Researcher: The target is a YtkA-like domain-containing protein from Rhizocola hellebori, possibly just one domain of it.

Its sequence: MTRRLPVPLLLAGLMMLTACQAPPPVSLDEKTASYSVSLQLDGATLGQRTATIELSGPEPSQVVLSPAMRQMGMTGPEALATKVDEGRYEARGEFFSMLGGWEIAVRIDGPSGQEVATFDVEVVP

The starting antibody Fv: VH: QVQLQQSGAELVRPGTSVKVSCKASGYDITYYVLEWIKQRPGQGLEWIGVIEPYQSLTNYNEKFRVKATLTADKSSSTAYMQLSSLTSDDSAVYFCARNNLRYWGQGTLVTVSA VL: DIVMTQAAPSVPVTPGESVSISCRSSKSLLANDGDNQLFWFLQRPGQSPQVLIYRATRRYSGVPDRFSGSGSGTAFTLRISRVEAEDVGVYYCMQDLELPATFGSGTRLEIK

Co-folded model of the target and the binder:
């Protein structure tokens, strides 16, 4: 097989390469009344994650991520996103405690009041 | 293609137990929670509960907490629902479903008959 | 538990016309993010339920645009324009704001 090509070493190499690969990042876009919101995760997986939020709109006073999994009746920890550049915020946390479909609510406290963008994220191993 | 294939119809006696299977194909069963739904003939739908197969975490509708037990076997890509102490009220079609009830199995008819 | 009420057990329709199906909840389904946690399903005879609408107004991919959802809080409507023969079946609303998820009793769409 092309998968039979070879060789125990190739199989070992493939397994090592697969084992060393980081989970693929996830990028999602939503809009609110005042904002275009981009959410980027360094992986839709369990464990410590970094979320990057890019905002196009008026400077907010606070940005918070709230993860939830409605079909299981669960929430993850809320995370305050800190400004790291113009229009760019980062939050870290263990957002996901199990596999499956999660919602991340990005709550933006802006000059016109609170606005929320909700992102659907499928969490995998 | 994502497919949830359920076990065949069951004709069982009151006071016994039955185990319904839901075999997943076209995806890794550990990636998604599975939900179970009851439909009695000519009646609406009731949510029984949910299982997360990777860690075997469950959450049940309180009405079914004693009646139903949800399990999953990762190696066979199969989820199970066991119904205990069967009565005529348990006669229904039972569905498994995935992805916030987007993908459904074909249903399993359970008939409890004296 | 949140009670979901579909007052009409059936609604008749002439093919090509429009119809609306109503659903009420015993509690507001409006979540903190401004979305209503309300689904619409169609179950055709002999088939499993099929989801049409989520978050009260959003169509799943592959669902024809003649299906539309509206409403907020405790009152919701599914509208079907230009009804076709394949639309025959029972329509259910469902909430997942709070577990257990609960369904309405269903409304059968019948061709006149």
């Amino acid at each position: 097989m092309t998968r039979r090509l070879p060789v125990p070493l190739l199989l070992a190499g493939l397994m090592m390469l697969t084992a060393c690969q980081a989970p693929p990042p996830v990028s999602l876009d939503e809009k609110t009344a005042s904002y275009s919101v981009s959410l980027q995760l360094d992986g839709a997986t369990l464990g410590q994650r970094t979320a990057t939020i890019e905002l196009s709109g008026p400077e907010p006073s606070q940005v918070v991520l709230s993860p939830a999994m409605r079909q299981m009746g669960m929430t993850g920890p809320e995370a305050l996103a800190t400004k790291v550049d113009e229009g760019r915020y980062e939050a870290r946390g263990e957002f996901f405690s199990m596999l499956g479909g999660w919602e991340i609510a990005v709550r933006i406290d802006g000059p016109s009041g609170q606005e929320v963008a909700t992102f659907d994220v499928e969490v995998v191993p | 293609q994502v497919q949830l294939q359920q076990s065949g119809a069951e004709l069982v006696r009151p006071g016994t137990s039955v185990k319904v299977s839901c075999k997943a194909s076209g995806y890794d069963i550990t990636y998604y929670v599975l939900e179970w739904i009851k439909q009695r003939p000519g009646q609406g739908l009731e949510w029984i509960g949910v299982i997360e197969p990777y860690q075997s975490l469950t959450n049940y509708n309180e009405k079914f907490r004693v009646k139903a037990t949800l399990t999953a076997d990762k190696s066979s890509s199969t989820a199970y629902m066991q119904l205990s102490s069967l009565t005529s009220d348990d006669s229904a079609v039972y569905f498994c479903a995935r992805n916030n009830l987007r993908y459904w199995g074909q249903g399993t008819l359970v008939t409890v008959s004296a | 538990d949140i009670v979901m009420t579909q007052a009409a057990p059936s609604v008749p329709v002439t093919p090509g016309e429009s119809v609306s199906i109503s659903c009420r909840s015993s509690k507001s389904l409006l979540a903190n993010d401004g979305d209503n946690q309300l689904f619409w399903f169609l179950q055709r005879p002999g088939q499993s339920p099929q989801v049409l609408i989520y978050r009260a107004t959003r169509r799943y991919s592959g669902v024809p645009d003649r299906f539309s959802g509206s409403g907020s809080g405790t009152a919701f409507t599914l509208r079907i324009s230009r009804v076709e023969a394949e639309d025959v079946g029972v329509y259910y609303c469902m909430q997942d704001l709070e577990l257990p998820a609960t369904f309405g009793s269903g409304t059968r769409l019948e061709i006149k």

How does the antibody sit?

Modeller: All structures here are predicted, and every effect comes from comparing modelled interfaces, not from measurement. Numbering runs sequentially along each chain. Antibody residues are labelled heavy or light; unlabelled residues are the target's.

Both chains surround a helical stretch, Arg70, Gln71 and Met72. The heavy chain also covers the Ser97–Gly100 loop and the terminal Val124 and Pro125. The light chain reaches strands carrying Glu103, Val116, Thr118 and Asp120.

Researcher: What about heavy Val50→Ile, Leu57→Gly, Thr58→Ile and Asn100→Tyr together?

Modeller: Heavy Val50 rests against Met72 and heavy Leu57 against Met98. Heavy Thr58 grazes Met72, while heavy Asn100 hydrogen-bonds to Gln71. The mutant is less likely to bind, by the model. Its placement is uncertain, though crowding near the helix is a possible cause.

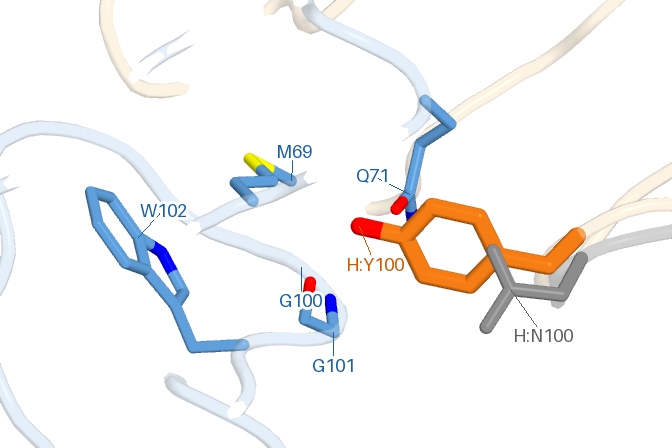
Heavy Asn100→Tyr overlaid on the earlier pose near Met69 and Gln71, with the old side chain gray, the new orange and target residues blue. Throughout, dashed lines are the polar contacts of just the one model drawn; the description keeps to bonds found in a majority of the models.

Researcher: And heavy Tyr32→Arg, Glu35→Thr and Val50→His, with light Ala31→Val?

Modeller: Heavy Tyr32 lies against Glu122 and heavy Val50 against Met72; heavy Glu35 brushes Gln71, and light Ala31 brushes Arg70. Predicted binding is weaker. No reliable pose emerges, but polar histidine may suit the methionine poorly.

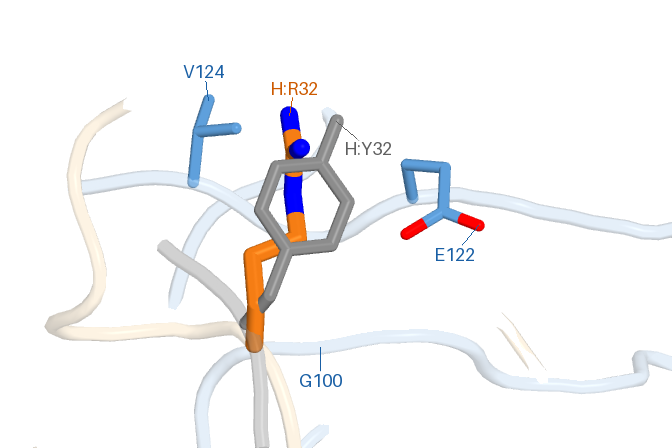
Heavy Tyr32→Arg overlaid on the earlier pose near Gly100, Glu122 and Val124.

Researcher: Heavy Val33→Ala with light Leu99→Glu?

Modeller: Both original residues touch Gln71 and Met72, and heavy Val33 also reaches Met69. This pair is predicted to bind more weakly. The model cannot place it firmly; putting a charge beside Met72 could be the cost.

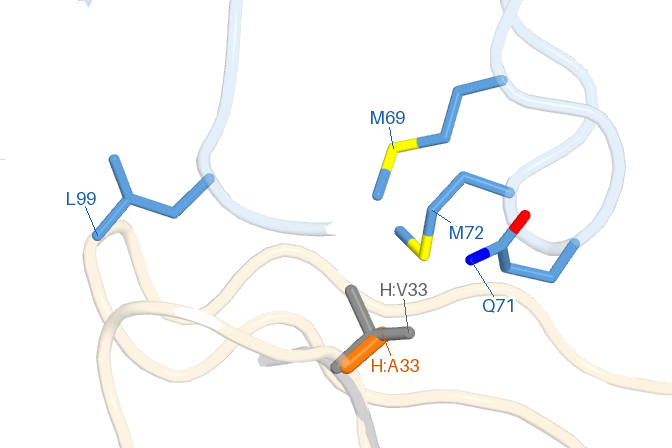
Heavy Val33→Ala overlaid on the earlier pose near Met69, Gln71, Met72 and Leu99.

Researcher: What do heavy Tyr32→Ile and light Asp96→Asn do?

Modeller: The tyrosine leans on Glu122, and the aspartate skims Arg70. Predicted binding is about unchanged. The isoleucine finds no lasting contact, the asparagine still skims Arg70, and heavy Val33 and Asn100 lose their contacts with Gln71. The Glu122 contact seems dispensable.

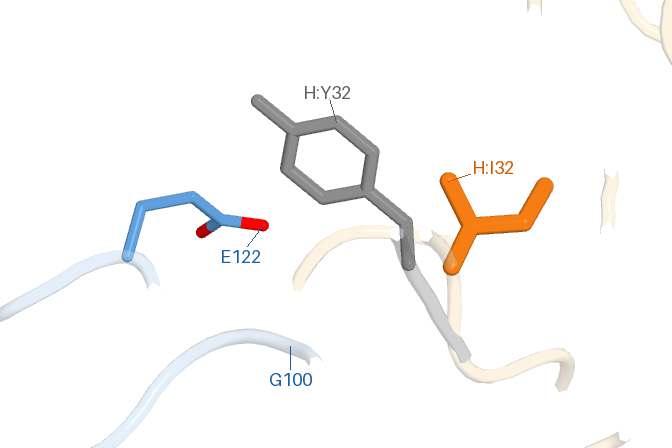
Heavy Tyr32→Ile near Gly100 and Glu122.

Researcher: How about heavy Tyr54→Trp and Leu57→Phe, with light Asp35→Ser and Leu99→Trp?

Modeller: Heavy Tyr54 covers Leu99 and heavy Leu57 covers Met98. Light Asp35 grazes Thr118, and light Leu99 meets Gln71 and Met72. The model rates binding less likely. There is no dependable pose, but three larger side chains may overfill the interface.

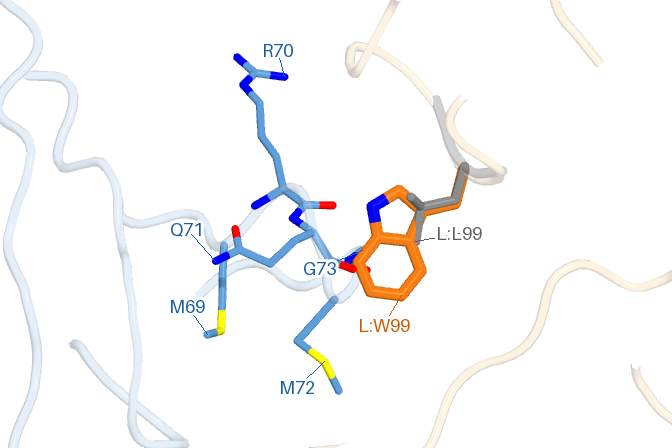
Light Leu99→Trp overlaid on the earlier pose beside Met69 through Gly73.

Researcher: Heavy Glu35→Thr with light Ala31→Glu?

Modeller: The originals only brush Gln71 and Arg70, respectively. This mutant is predicted to bind more tightly and becomes the current lead. Light Glu31 forms a salt bridge with Arg70, plausibly outweighing repulsion from nearby Glu103. Heavy Thr35 makes no lasting contact, while heavy Asn100 gains packing and a backbone hydrogen bond with Gln71.

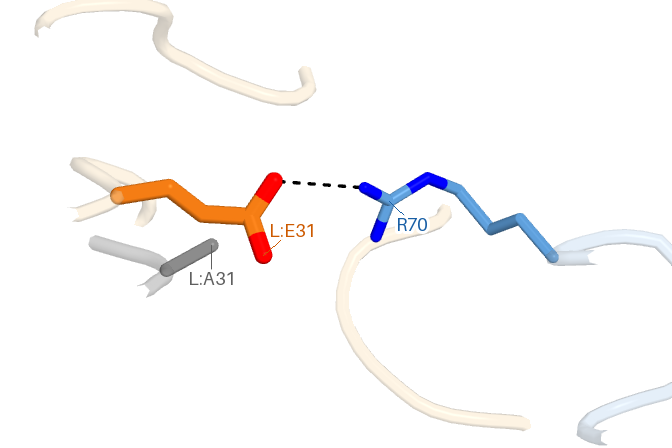
Light Ala31→Glu beside Arg70.

Researcher: From there, heavy Tyr32→Leu and light Gln37→Glu?

Modeller: Heavy Tyr32 now grazes Gly100 and Glu122, and light Gln37 lies against Arg70. The mutant is far less likely to bind, by the model, and has no trustworthy pose. Perhaps another acid is unwelcome among the light chain's existing ones, even near an arginine.

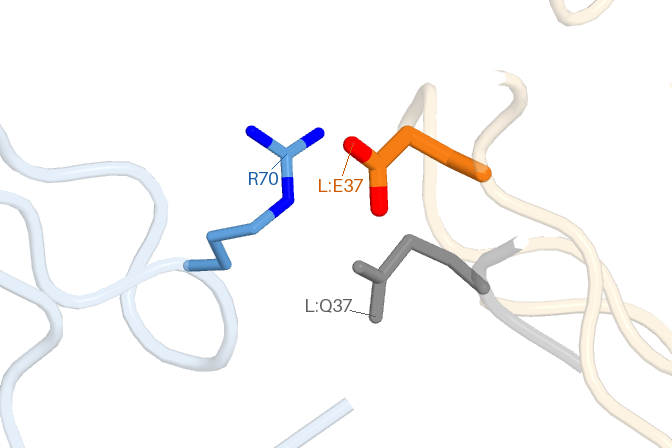
Light Gln37→Glu beside Arg70.

Researcher: Heavy Tyr32→Lys with light Arg55→Gly?

Modeller: The tyrosine's contacts are marginal, whereas light Arg55 forms salt bridges with Glu103 and Asp120. Binding is predicted to be much weaker. The pose is unresolved, but glycine cannot pair with those acids, making it the likelier cause.

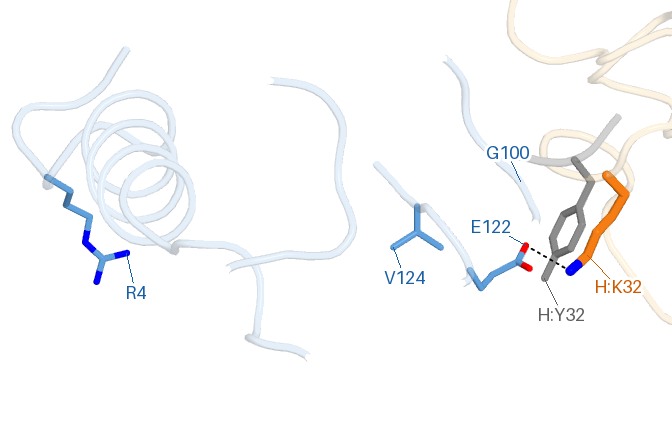
Heavy Tyr32→Lys near Gly100, Glu122 and Val124.

Researcher: What of heavy Tyr31→Leu and light Glu31→Tyr?

Modeller: Heavy Tyr31 lies over Val124 and Pro125, its backbone hydrogen-bonded to that of Gly100. Light Glu31 pairs with Arg70. Together, the edits weaken predicted binding. The leucine keeps only Pro125, the new tyrosine merely skims Glu103 and Thr118, and light Arg55 loses its bridge to Glu103. Reduced ring packing and charge pairing could both matter.

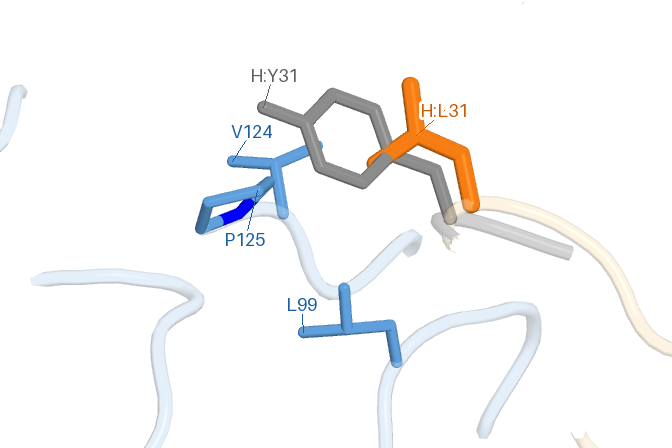
Heavy Tyr31→Leu near Leu99, Val124 and Pro125.

Researcher: And heavy Tyr31→Trp, Thr35→Glu, Glu52→Gln and Leu57→Val?

Modeller: Heavy Tyr31 holds Gly100, Val124 and Pro125, while heavy Thr35 has no steady partner. Heavy Glu52 presses on Met72 and Met98, which heavy Leu57 only brushes. The model predicts tighter binding, so this becomes the current lead.

Tryptophan keeps the tyrosine's contacts, the restored glutamate hydrogen-bonds to Gln71, and valine settles against both methionines. Glutamine keeps its packing and adds a hydrogen bond to the Leu99 backbone; a neutral amide probably suits this greasy patch better than an acid. Heavy Asn100 loses its backbone bond to Gln71. No single edit can take the credit.

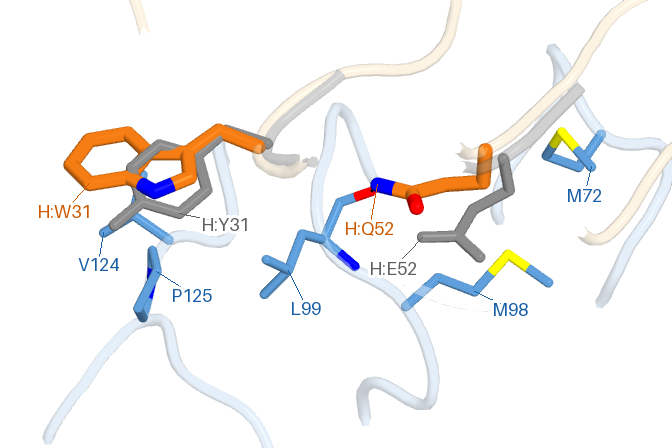
Heavy Tyr31→Trp and Glu52→Gln near Met72, Met98, Leu99, Val124 and Pro125.

Researcher: Heavy Val50→Gly with Tyr54→Arg?

Modeller: These sit against Met72 and Leu99, respectively. Binding becomes far less likely in the model. Glycine hardly reaches Met72, arginine just grazes Ser97, and the antibody shifts, pulling heavy Trp31 off Gly100, Val124 and Pro125. The two hydrophobic contacts probably help anchor the pose.

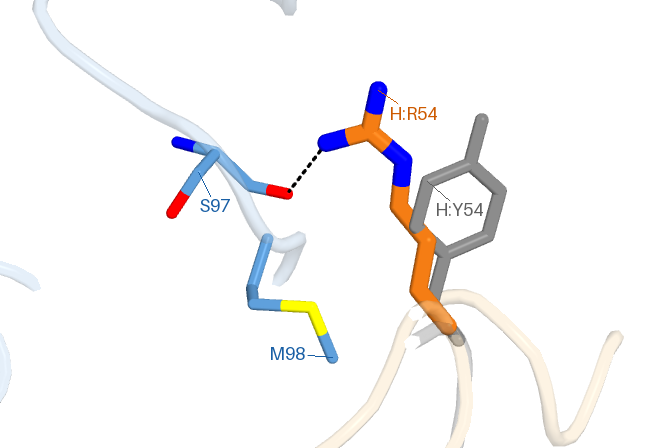
Heavy Tyr54→Arg near Ser97 and Met98, with the old binder overlaid on the new pose.

Researcher: Heavy Asn59→Gly and light Asp96→Tyr?

Modeller: The asparagine hydrogen-bonds to the Met72 backbone, and the aspartate rests on Arg70. This mutant is predicted to bind much more weakly. Tyrosine touches Arg70 and Gln71 and makes a backbone hydrogen bond with Arg70, but glycine holds nothing. Hydrogen bonds from heavy Glu35 to Gln71 and heavy Gln55 to Ser97 also vanish. The added packing apparently cannot replace that polar network.

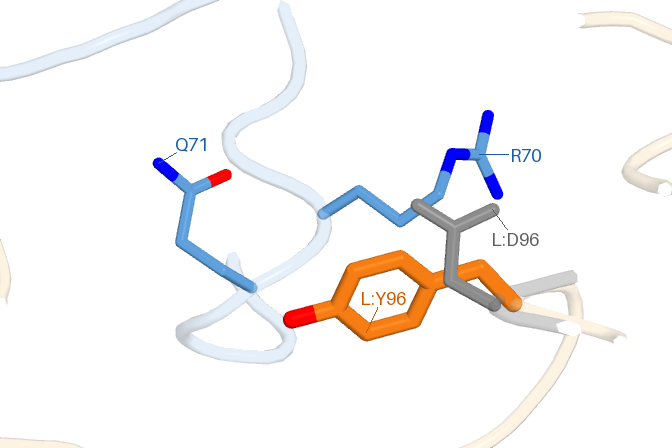
Light Asp96→Tyr beside Arg70 and Gln71.

Researcher: What happens with heavy Asn100→Ile and light Asp33→Asn?

Modeller: Heavy Asn100 touches Gln71; light Asp33 touches Val116 and Thr118, hydrogen-bonding to the latter. The model sees little difference in binding. Both replacements preserve those contacts, suggesting that the Thr118 bond needs no charge.

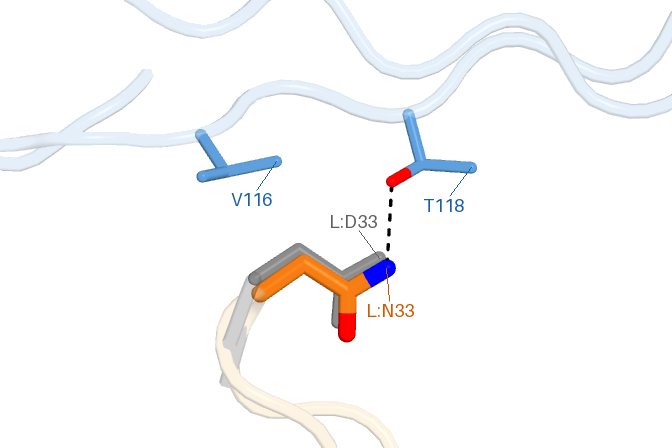
Light Asp33→Asn beside Val116 and Thr118.

Researcher: Heavy Thr58→Asn with light Leu99→Asn?

Modeller: The threonine grazes Met72, and the leucine sits against it. Weaker binding is predicted. Heavy Asn58 still grazes it, but light Asn99 loses steady contact. Heavy Gln52 also leaves Met72, and heavy Asn59 moves its hydrogen bond to the Gln71 backbone. Losing hydrophobic cover on Met72 is the likely problem.

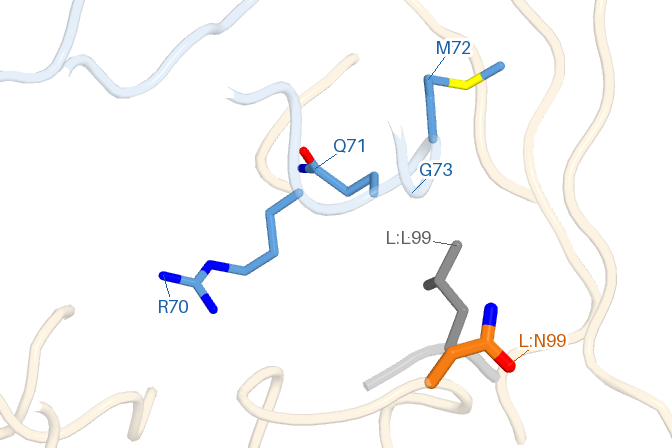
Light Leu99→Asn beside Arg70 through Gly73.

Researcher: And heavy Glu35→Arg with Tyr54→Val?

Modeller: The glutamate hydrogen-bonds to Gln71, and the tyrosine covers Leu99. By the model, this mutant is much less likely to bind. Both replacements scarcely touch those partners, and heavy Gln52 and Asn100 slip off the helix. Arginine may be too bulky here, and valine too short.

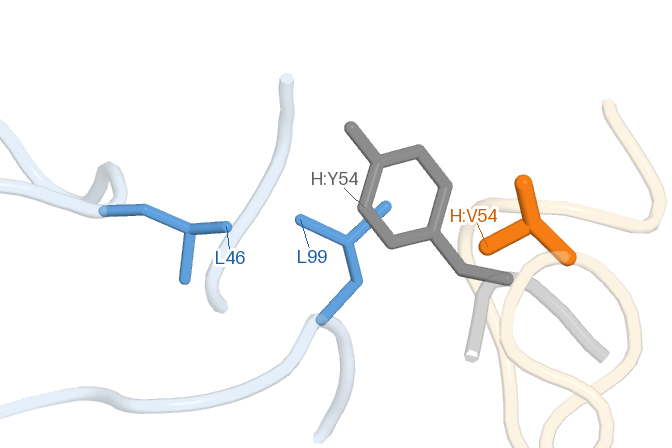
Heavy Tyr54→Val near Leu46 and Leu99.

Researcher: How about heavy Val57→Ser with light Asn32→Glu, Asp96→Phe and Leu99→Glu?

Modeller: In that order, the originals touch both Met72 and Met98, then Val116, Arg70 and Met72. The combination is predicted to bind more weakly. Light Glu32 keeps Val116, light Phe96 adds Gln71, and light Glu99 hydrogen-bonds to the Gly73 backbone. However, heavy Ser57, heavy Gln52 and light Glu99 no longer pack against Met72, which probably outweighs those gains.

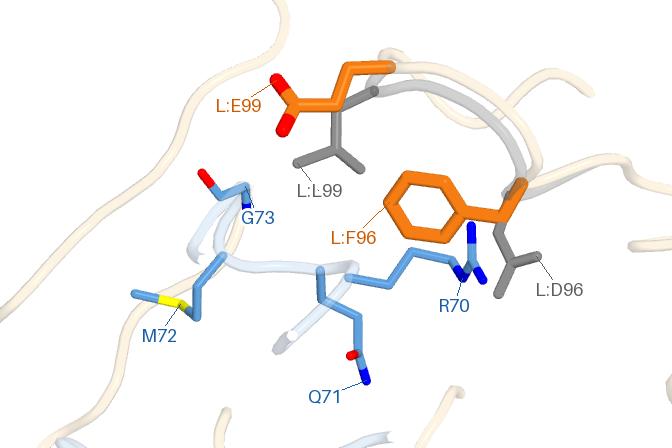
Light Leu99→Glu and Asp96→Phe beside Arg70 through Gly73.

Researcher: Heavy Val33→Ala with light Asp35→Met?

Modeller: The valine touches Gln71 and Met72; the aspartate has no lasting contact. This pair is predicted to bind more tightly and becomes the current lead. Alanine keeps only Gln71, methionine brushes Thr118, heavy Tyr54 gains Leu46, and heavy Asn100 leaves Gln71. These contacts don't clearly explain the gain. The alanine's tolerance here does suggest that light Leu99→Glu was the liability in their earlier pairing.

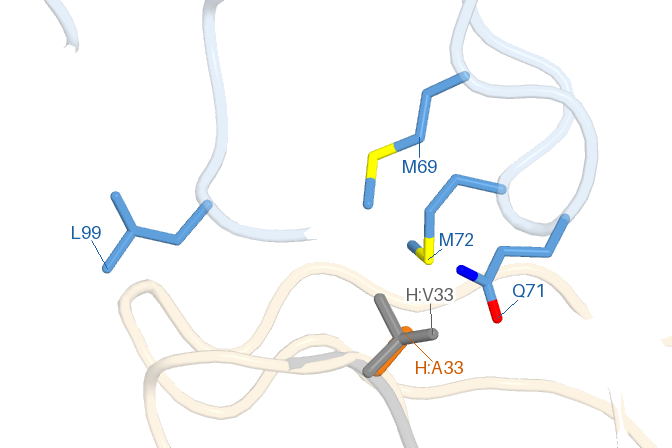
Heavy Val33→Ala near Met69, Gln71, Met72 and Leu99.

Researcher: Which design is best overall?

Modeller: That one, which is predicted to bind far more tightly than the start, with a confidently modelled interface. It carries heavy Tyr31→Trp, Val33→Ala, Glu52→Gln and Leu57→Val, plus light Ala31→Glu and Asp35→Met.

Its sequence: VH: QVQLQQSGAELVRPGTSVKVSCKASGYDITWYALEWIKQRPGQGLEWIGVIQPYQSVTNYNEKFRVKATLTADKSSSTAYMQLSSLTSDDSAVYFCARNNLRYWGQGTLVTVSA VL: DIVMTQAAPSVPVTPGESVSISCRSSKSLLENDGMNQLFWFLQRPGQSPQVLIYRATRRYSGVPDRFSGSGSGTAFTLRISRVEAEDVGVYYCMQDLELPATFGSGTRLEIK

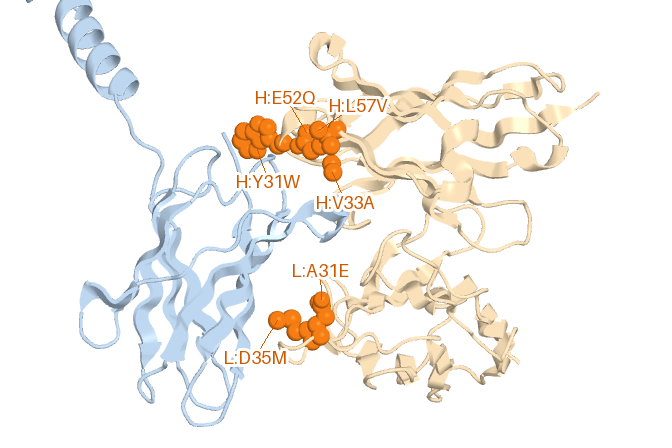
The final complex, with the target pale blue, the binder pale orange and side chains that differ from the start as orange spheres.

Researcher: So what does this target want?

Modeller: The predictions favor snug, uncharged packing around Met72 and Met98, from heavy Val50, Gln52 and Val57 and light Leu99. They favor aromatics at heavy 31, over Val124 and Pro125, and at heavy 54, where tyrosine covers Leu46 and Leu99. Amides at heavy 52 and 59 bond to the target's backbone. Charges work best with specific partners: light Glu31 with Arg70, and light Arg55 with Glu103 and Asp120. Light 33 accepts aspartate or asparagine for Thr118.

The predictions argue against uncovering Met72, adding several bulky side chains at once, making light Gln37 acidic, or replacing contacting residues with glycine. Since every mutant combines edits, each preference remains an inference.